# Reading a binder interface, change by change: a minibinder against a ParE-like toxin domain

Target, a ParE-like toxin domain protein of a type II bacterial toxin-antitoxin system, from the Microgenomates group: MEIEISSHFLRRVKKLTPSEQRNLSEKIEVFRKDPYDSQLKTHALRGRLRGLFAFSLNYSKRVIFTYIGKNKALLLDLGSHEEVYV

Starting minibinder: MSLKEKALELARKILKEIAEEYELDIEIEPASIVQEDEDTIVLNYSIKPKGKPDASAVGIVFYIERKNGKYYIEVEIYKNGKKEKREYILN

Predicted structure:
């Protein structure tokens, strides 16, 4: 799986702790090999967010992404469950 | 008008142009809204091609800064594995 990263996502990454950044890097490499690896807990989102997906970073934070090509994902947002808004 | 309300208004105008250009679905709500500070907001969109619910999405990311009564807008468009960037200054 190829990954594209939005400028917004990069800005969110810079606000993570160094430990969280290392964990994110590890999870991203797992995602590249297999987006459905069990440690990611990858799932489709529902309702208003239908068509989007998430994988877990840690207990409180997750990565929101979408597929933008046959074998490419765009990482859109990073944050806690409560920070998804409309 | 709040920054969020104004940003959504401006984004919808630009999205209408982009959606016509790329034949995208025009019933569009943002996937997420993040206000980074009093004057800066990010709108994330994931939009399907019109009439093609199984197609890959087009990612569209708005970075909007309010400064001196103007809105500085950077738009990133992710389509078919390619990135495009557009910039606007609006009132």

No laboratory measurement stands behind this handout: the structures are computed, and each variant is judged better or worse from a computed prediction of its interface.

The target site mixes charge and grease. R11, R12 and K15 make a positive helical patch beside S7 and H8. Strand residues I64, T66, Y67, I68, L74 and L76 give a mostly nonpolar face, with D77 as a negative spot. The loop from R50 to L52 and the tail around Y85 complete it.

In the starting design, the binder's strand 1 lies across much of this site. Its A31 packs against target L52, V34 against H8, and E36 forms a salt bridge with R11. On strand 4, E76 hydrogen-bonds to S7. The loop residue A57 pairs with Y67, backbone to backbone.

Each variant below is compared with the working design, which is the best one so far. Try answering each question before reading on.

## V34H+N44H

Q: Does V34H+N44H, two changes on neighboring binder strands, confer improved recognition of the target?

A: No, predicted recognition worsens, and the starting design remains the working design. V34 packs against target H8, while N44 sits lightly near H8, L76 and D77. The variant has no reliably modelled pose, so its new contacts can't be read. One possible reason is crowding, since two bulkier rings are added around H8. The changes came together, so neither can be blamed alone.

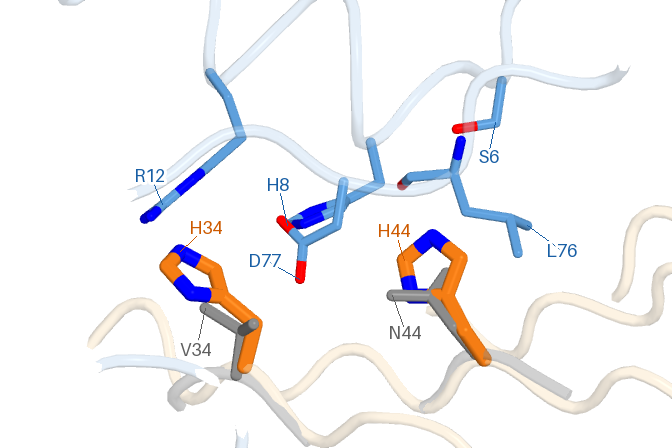
Close-up of V34H+N44H with target residues S6, H8, R12, L76 and D77; the old side chains are gray, the new ones orange and the target's residues blue. The close-ups each come from a single predicted structure, whose polar contacts are dashed; some don't hold up in repeat predictions, and the text doesn't count them.

## A57V

Q: Can the A57V variant out-bind the working design?

A: No, it is predicted to fall short, so A57 stays. This residue lies in a binder loop, where its backbone hydrogen-bonds to the backbone of target Y67. With valine, the model gives no dependable placement. Valine branches right beside the backbone, which may make this loop harder to seat.

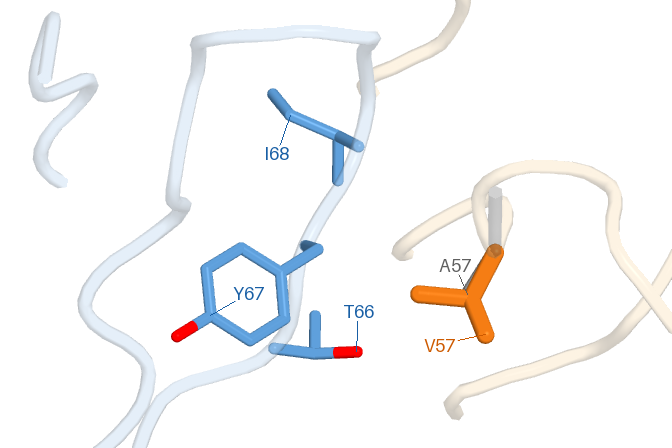
Close-up of A57V with target residues T66, Y67 and I68.

## V34G

Q: Does V34G, on binder strand 1, weaken or strengthen binding to the target?

A: It strengthens it by a large margin, according to the prediction, and V34G joins the working design. The valine's packing on H8 shrinks to a light touch on H8 and D77. Nearby, binder E36 now hydrogen-bonds to H8 and packs against both H8 and R11. Some contacts go: S32 to D77, Y78 to S6, and G81's backbone to K72. Glycine has no side chain, so it probably leaves E36 more room.

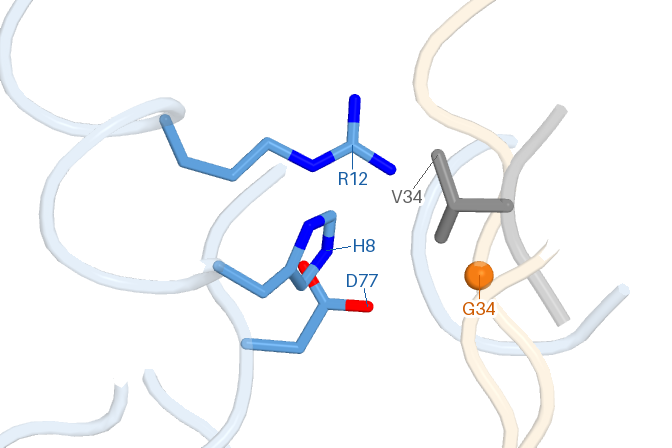
Close-up of V34G with target residues H8, R12 and D77.

## E36I

Q: Explain how E36I changes binding to the target.

A: It erodes predicted binding badly, and E36 is kept. This strand 1 glutamate hydrogen-bonds to target H8, packs on H8 and R11, and forms a salt bridge with R11. No trustworthy pose emerges for the isoleucine version. The likely reason is lost charge: isoleucine can pack, but it can't pair with an arginine.

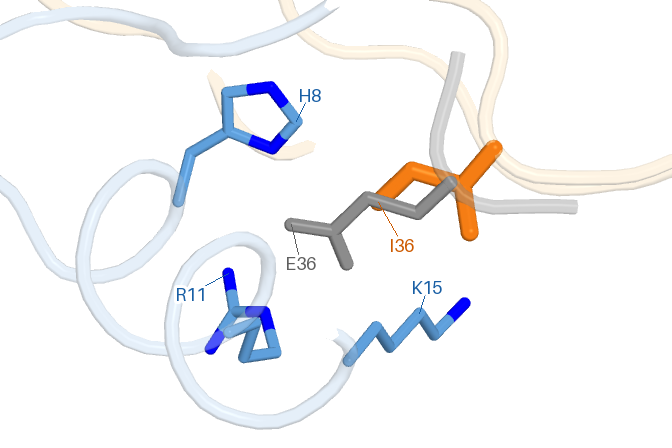
Close-up of E36I with target residues H8, R11 and K15.

## A31N+A57M

Q: Would you expect A31N+A57M, one change on strand 1 and one in a loop, to loosen this binder's hold on the target?

A: No, the predicted hold is about unchanged, and the working design keeps both alanines. N31 still packs against L52 and adds a side-chain hydrogen bond to the backbone of R50. M57 only grazes Y67 and I68, much as A57 did, while neighboring S56 stops packing on I68. The gain and the loss may roughly cancel, though the pair can't be separated here.

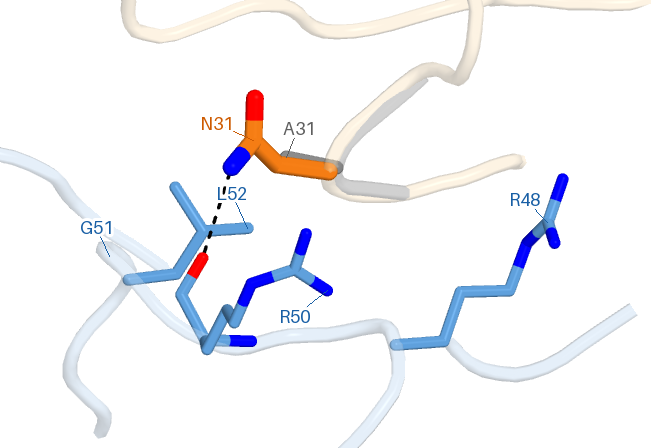
Close-up of A31N, from the A31N+A57M variant, with target residues R48, R50, G51 and L52.

## E36R

Q: Assess whether the E36R variant is likely to gain or lose affinity for the target.

A: It is likely to lose a great deal of affinity, by prediction, so the glutamate stays again. E36 is the binder's partner for H8 and R11, through a hydrogen bond, packing and a salt bridge. The arginine version yields no pose firm enough to interpret. Arginine would bring a positive charge to a positive patch, so repulsion is a reasonable inference.

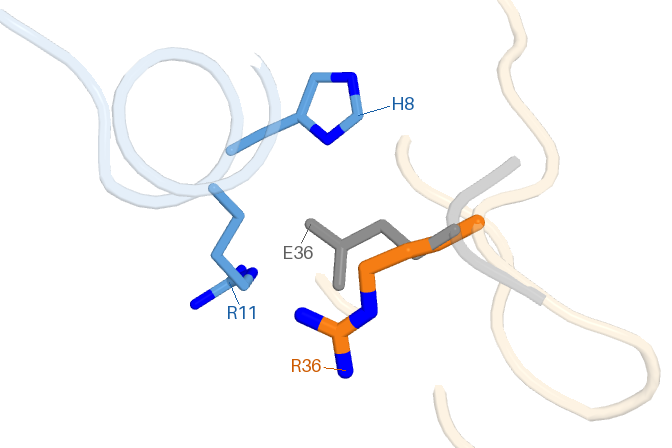
Close-up of E36R with target residues H8 and R11.

## A31L

Q: Does A31L, on binder strand 1, confer improved recognition of the target?

A: No, predicted recognition worsens sharply, and A31 is retained. The alanine packs neatly against target L52. With leucine, the model can't place the interface with confidence. L52 is greasy, so a greasy partner looks tempting, but leucine is much bulkier than alanine and may not fit. Unlike asparagine, it also can't offset its size with a side-chain hydrogen bond.

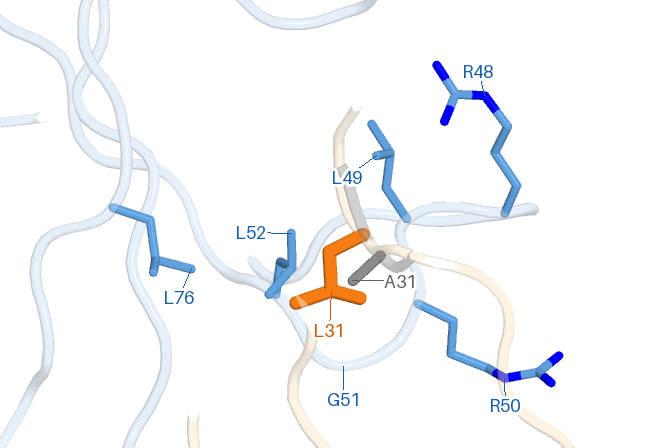
Close-up of A31L with target residues R48, L49, R50, G51, L52 and L76.

## S32M+Q35E

Q: Can the S32M+Q35E variant, with both changes on strand 1, out-bind the working design?

A: No, it is predicted to fall short, and neither change is kept. S32 lies lightly against R48, L49, L52 and V84; M32 instead packs against I64 and D77. Q35 grazes R12, but E35 has no lasting contact, despite a charge opposite to arginine's. Methionine's nonpolar side chain is a poor match for charged D77, which may contribute. The two effects remain tangled.

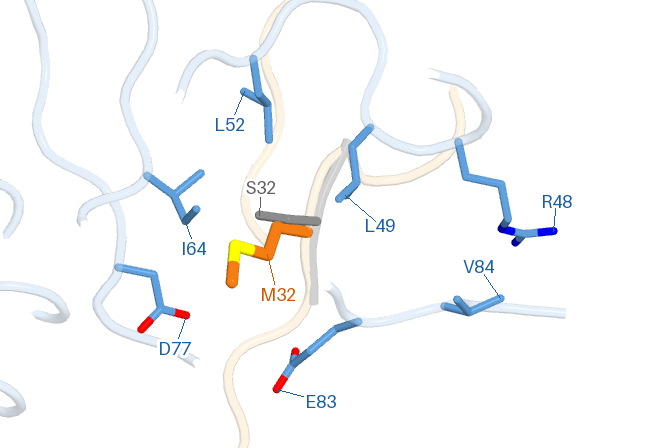
Close-up of S32M, from the S32M+Q35E variant, with target residues R48, L49, L52, I64, D77, E83 and V84.

## G81N

Q: Does G81N, in the loop after binder strand 4, weaken or strengthen binding to the target?

A: It strengthens predicted binding, and G81N joins the working design. Oddly, N81 itself makes no lasting contact, whereas G81 lightly touched K72. The gains are next door: N80 forms a backbone-to-backbone hydrogen bond with I68 and packs on G69, and Y78 packs on S6. Asparagine is less flexible than glycine, so it may steady this loop.

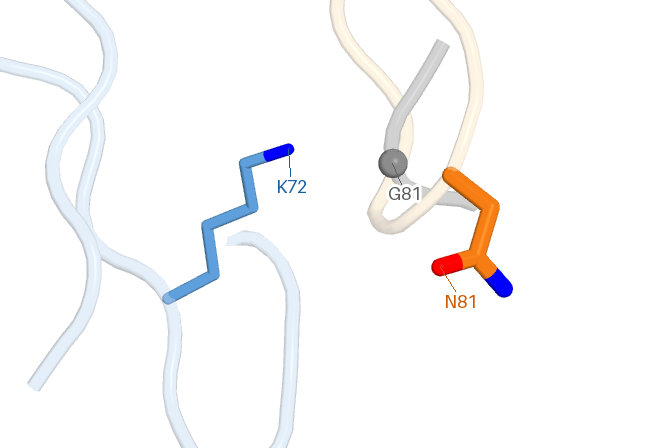
Close-up of G81N with target residue K72.

## A57M+E87K

Q: Explain how A57M+E87K changes binding to the target.

A: It erodes predicted binding, so the working design keeps A57 and E87. M57 gains a backbone-to-backbone hydrogen bond with Y67, where A57 had only light contact with T66, Y67 and I68. Position 87, on strand 5, has no steady target contact with either residue. The contacts therefore don't explain the decline, and the joint test doesn't say which change causes it.

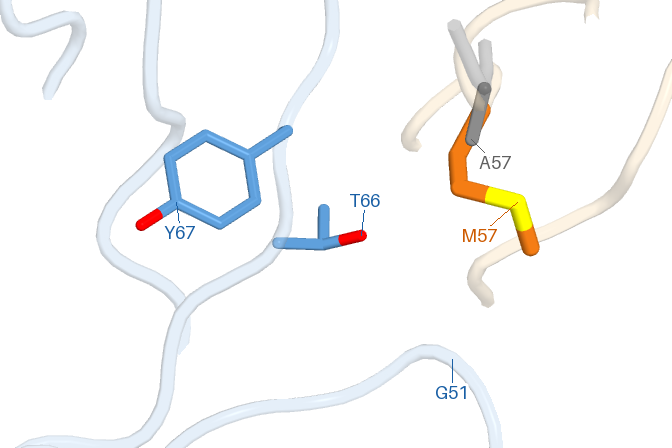
Close-up of A57M, from the A57M+E87K variant, with target residues G51, T66 and Y67.

## A57M+Y63V

Q: Would you expect A57M+Y63V, a loop change with a strand 3 change, to loosen this binder's hold on the target?

A: No, the prediction is that it tightens it, and both changes enter the working design. M57 again only brushes Y67 and I68. Y63 packed on R11, while V63 touches S7 and R11 lightly. Binder E74 gains a hydrogen bond to S7, though Y78 stops packing on S6. The smaller valine may leave space for E74, but credit belongs to the pair.

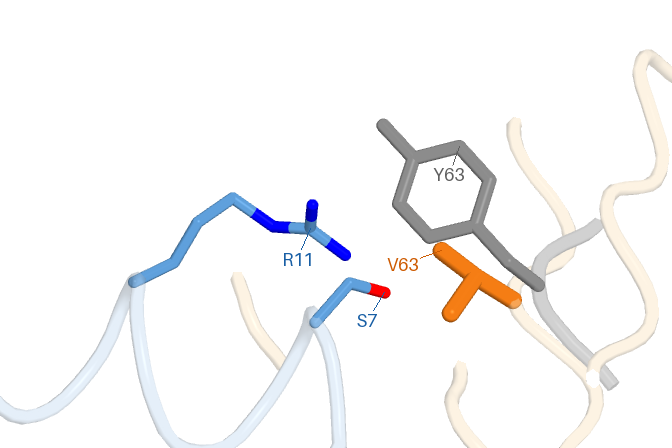
Close-up of Y63V, from the A57M+Y63V variant, with target residues S7 and R11.

## E76H

Q: Assess whether the E76H variant is likely to gain or lose affinity for the target.

A: It is likely to lose much of its affinity, by prediction, and E76 stays. From strand 4, this glutamate's side chain hydrogen-bonds to S7 twice over, reaching both its side chain and its backbone. The histidine variant has no settled pose to compare. Histidine differs in shape and lacks glutamate's negative charge, so it probably can't replace that double grip.

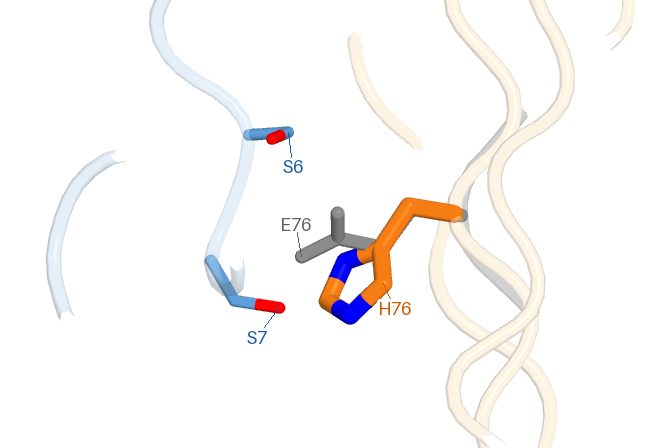
Close-up of E76H with target residues S6 and S7.

## K4E+N80G

Q: Does K4E+N80G, one change in helix 1 and one in the strand 4 loop, confer improved recognition of the target?

A: Yes, predicted recognition improves, and both changes are carried forward. Position 4 makes only glancing contact, with V86 as lysine and Y85 as glutamate. N80 had no steady contact in the working design, but G80 pairs with I68 through their backbones. Further backbone hydrogen bonds link I33 to Y85, E36 to K15, and M57 to Y67. Glycine's flexibility may help the loop settle, though the pair shares the credit.

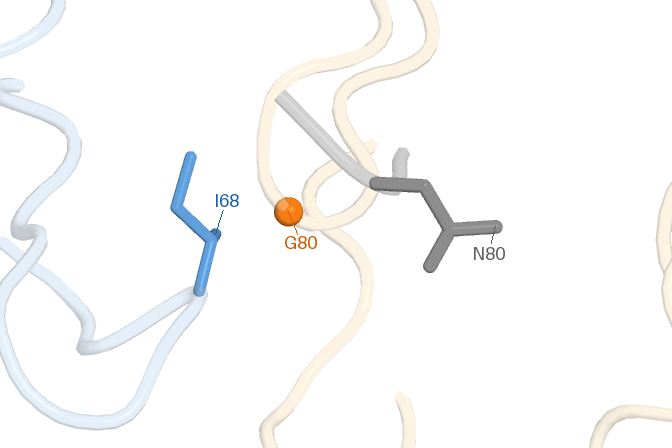
Close-up of N80G, from the K4E+N80G variant, with target residue I68.

## I33N+N81Q

Q: Can the I33N+N81Q variant out-bind the working design?

A: No, it is predicted to fall far short, and both original residues stay. I33, on strand 1, packs against Y85 and pairs with its backbone; N33 loses both and packs on V86. In the loop, N81 now hydrogen-bonds to K72, but Q81 turns to E2. E36's backbone bond to K15 and Y78's packing on S6 also vanish, while V61 gains packing on S6. Polar asparagine is probably a poorer partner for Y85's ring, but N81Q may share the blame.

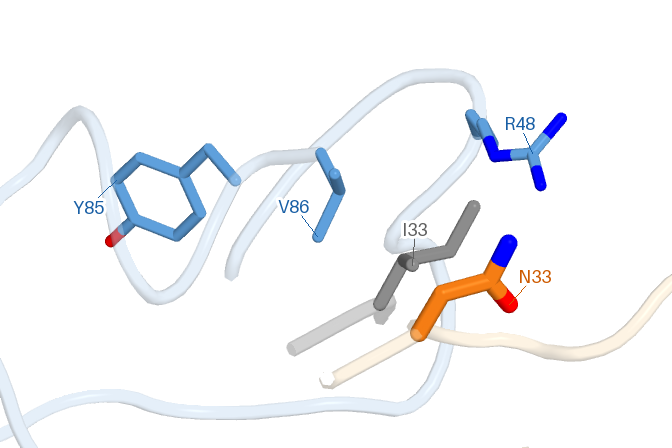
Close-up of I33N, from the I33N+N81Q variant, with target residues R48, Y85 and V86.

## N44R

Q: Does N44R, on binder strand 2, weaken or strengthen binding to the target?

A: It weakens predicted binding severely, so N44 remains. N44 simply packs on L76. R44 gains far more: a salt bridge with D77 and hydrogen bonds to H8 and the backbone of L76. Yet its positive charge also sits near R12, and strand 1 suffers. I33 loses its backbone bond to Y85, Q35 its backbone bond to R12, and E36 its packing on R11. Repulsion from R12 may outweigh the new contacts.

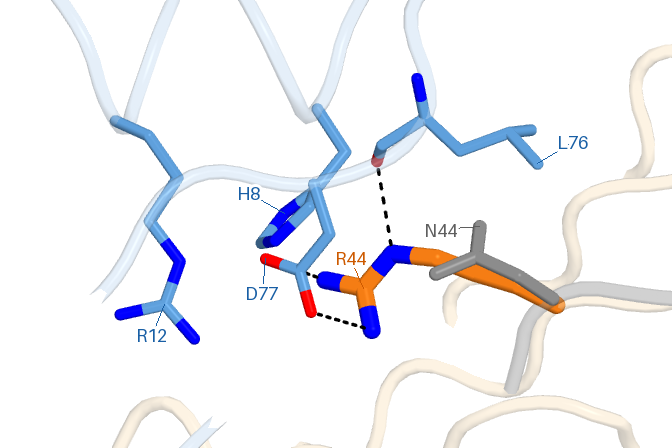
Close-up of N44R with target residues H8, R12, L76 and D77.

## M57F

Q: Explain how M57F changes binding to the target.

A: It leaves predicted binding about as is, and the working design keeps M57. Both residues pack on G51 and keep the backbone pairing with Y67; F57 also packs on R50. Elsewhere, S46 gains a hydrogen bond to the backbone of G51, while E36 loses its backbone bond to K15. Both side chains are large and nonpolar, which may be why the loop accepts either.

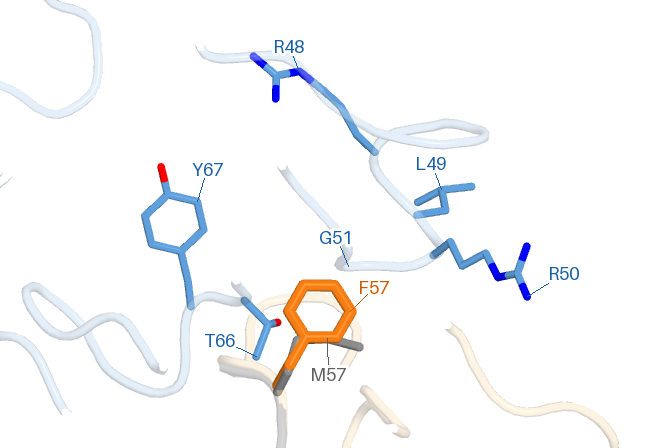
Close-up of M57F with target residues R48, L49, R50, G51, T66 and Y67.

## E29I+V42T

Q: Would you expect E29I+V42T, a loop change with a strand 2 change, to loosen this binder's hold on the target?

A: Yes, the prediction is that it loosens it greatly, and neither change is kept. I29 merely brushes R48, where E29 had no steady contact. T42 still packs on H8, as V42 did. The visible losses are on strand 1: the backbone bonds from I33 to Y85 and Q35 to R12, and E36's packing on H8. Threonine is more polar than valine, which might suit this spot less, but the changes aren't separated.

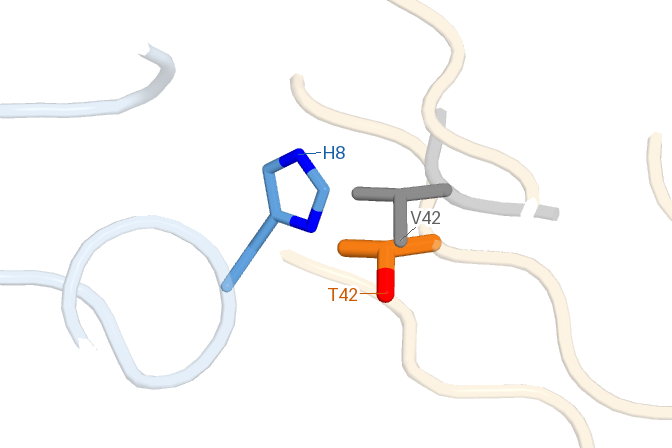
Close-up of V42T, from the E29I+V42T variant, with target residue H8.

## The final design

The overall best is the working design that came out of K4E+N80G. It carries K4E, V34G, A57M, Y63V, N80G and G81N, and is predicted to be far better than the starting design, with a confidently modelled interface.

Final minibinder: MSLEEKALELARKILKEIAEEYELDIEIEPASIGQEDEDTIVLNYSIKPKGKPDASMVGIVFVIERKNGKYYIEVEIYKGNKKEKREYILN

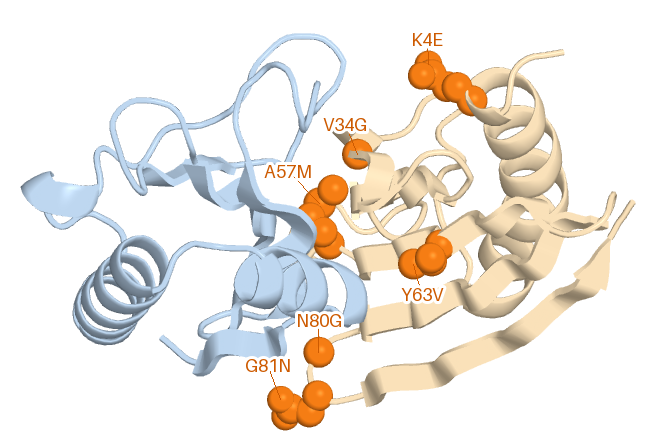
The whole final complex, with the target in pale blue, the binder in pale orange, and the side chains that differ from the start as orange spheres.

## What this target wants from a binder

The predictions favor a negative side chain facing the target's positive helix. Binder E36 serves H8 and R11, and both a greasy and a positive replacement fare far worse. E76 matters similarly at S7, where histidine is a poor substitute. E74 adds a further hydrogen bond there.

Strand 1 needs restraint. Position 31 favors small alanine against L52; asparagine seems tolerable, though tested only in a pair, and leucine should be avoided. Position 34 favors glycine beside H8. Position 33 appears to want a nonpolar residue for Y85, with some doubt because I33N was tested alongside N81Q.

On strand 2, keep N44 against L76 and avoid arginine, even though it reaches D77. V42 looks worth keeping at H8, but its only test was shared. S46, at T66, and Y78, at E4, S6 and L74, make contacts in the final model but were never varied.

In the loops, position 57 accepts methionine or phenylalanine near G51 and Y67, but not valine. G80 and N81 suit the turn by I68 and K72, though G80's benefit was seen only together with K4E. The broader lesson is that added contacts don't guarantee a better prediction: N44R gains several and still falls far behind. Check what a change does to its neighbors, especially the backbone bonds along strand 1, before trusting the contacts it makes itself.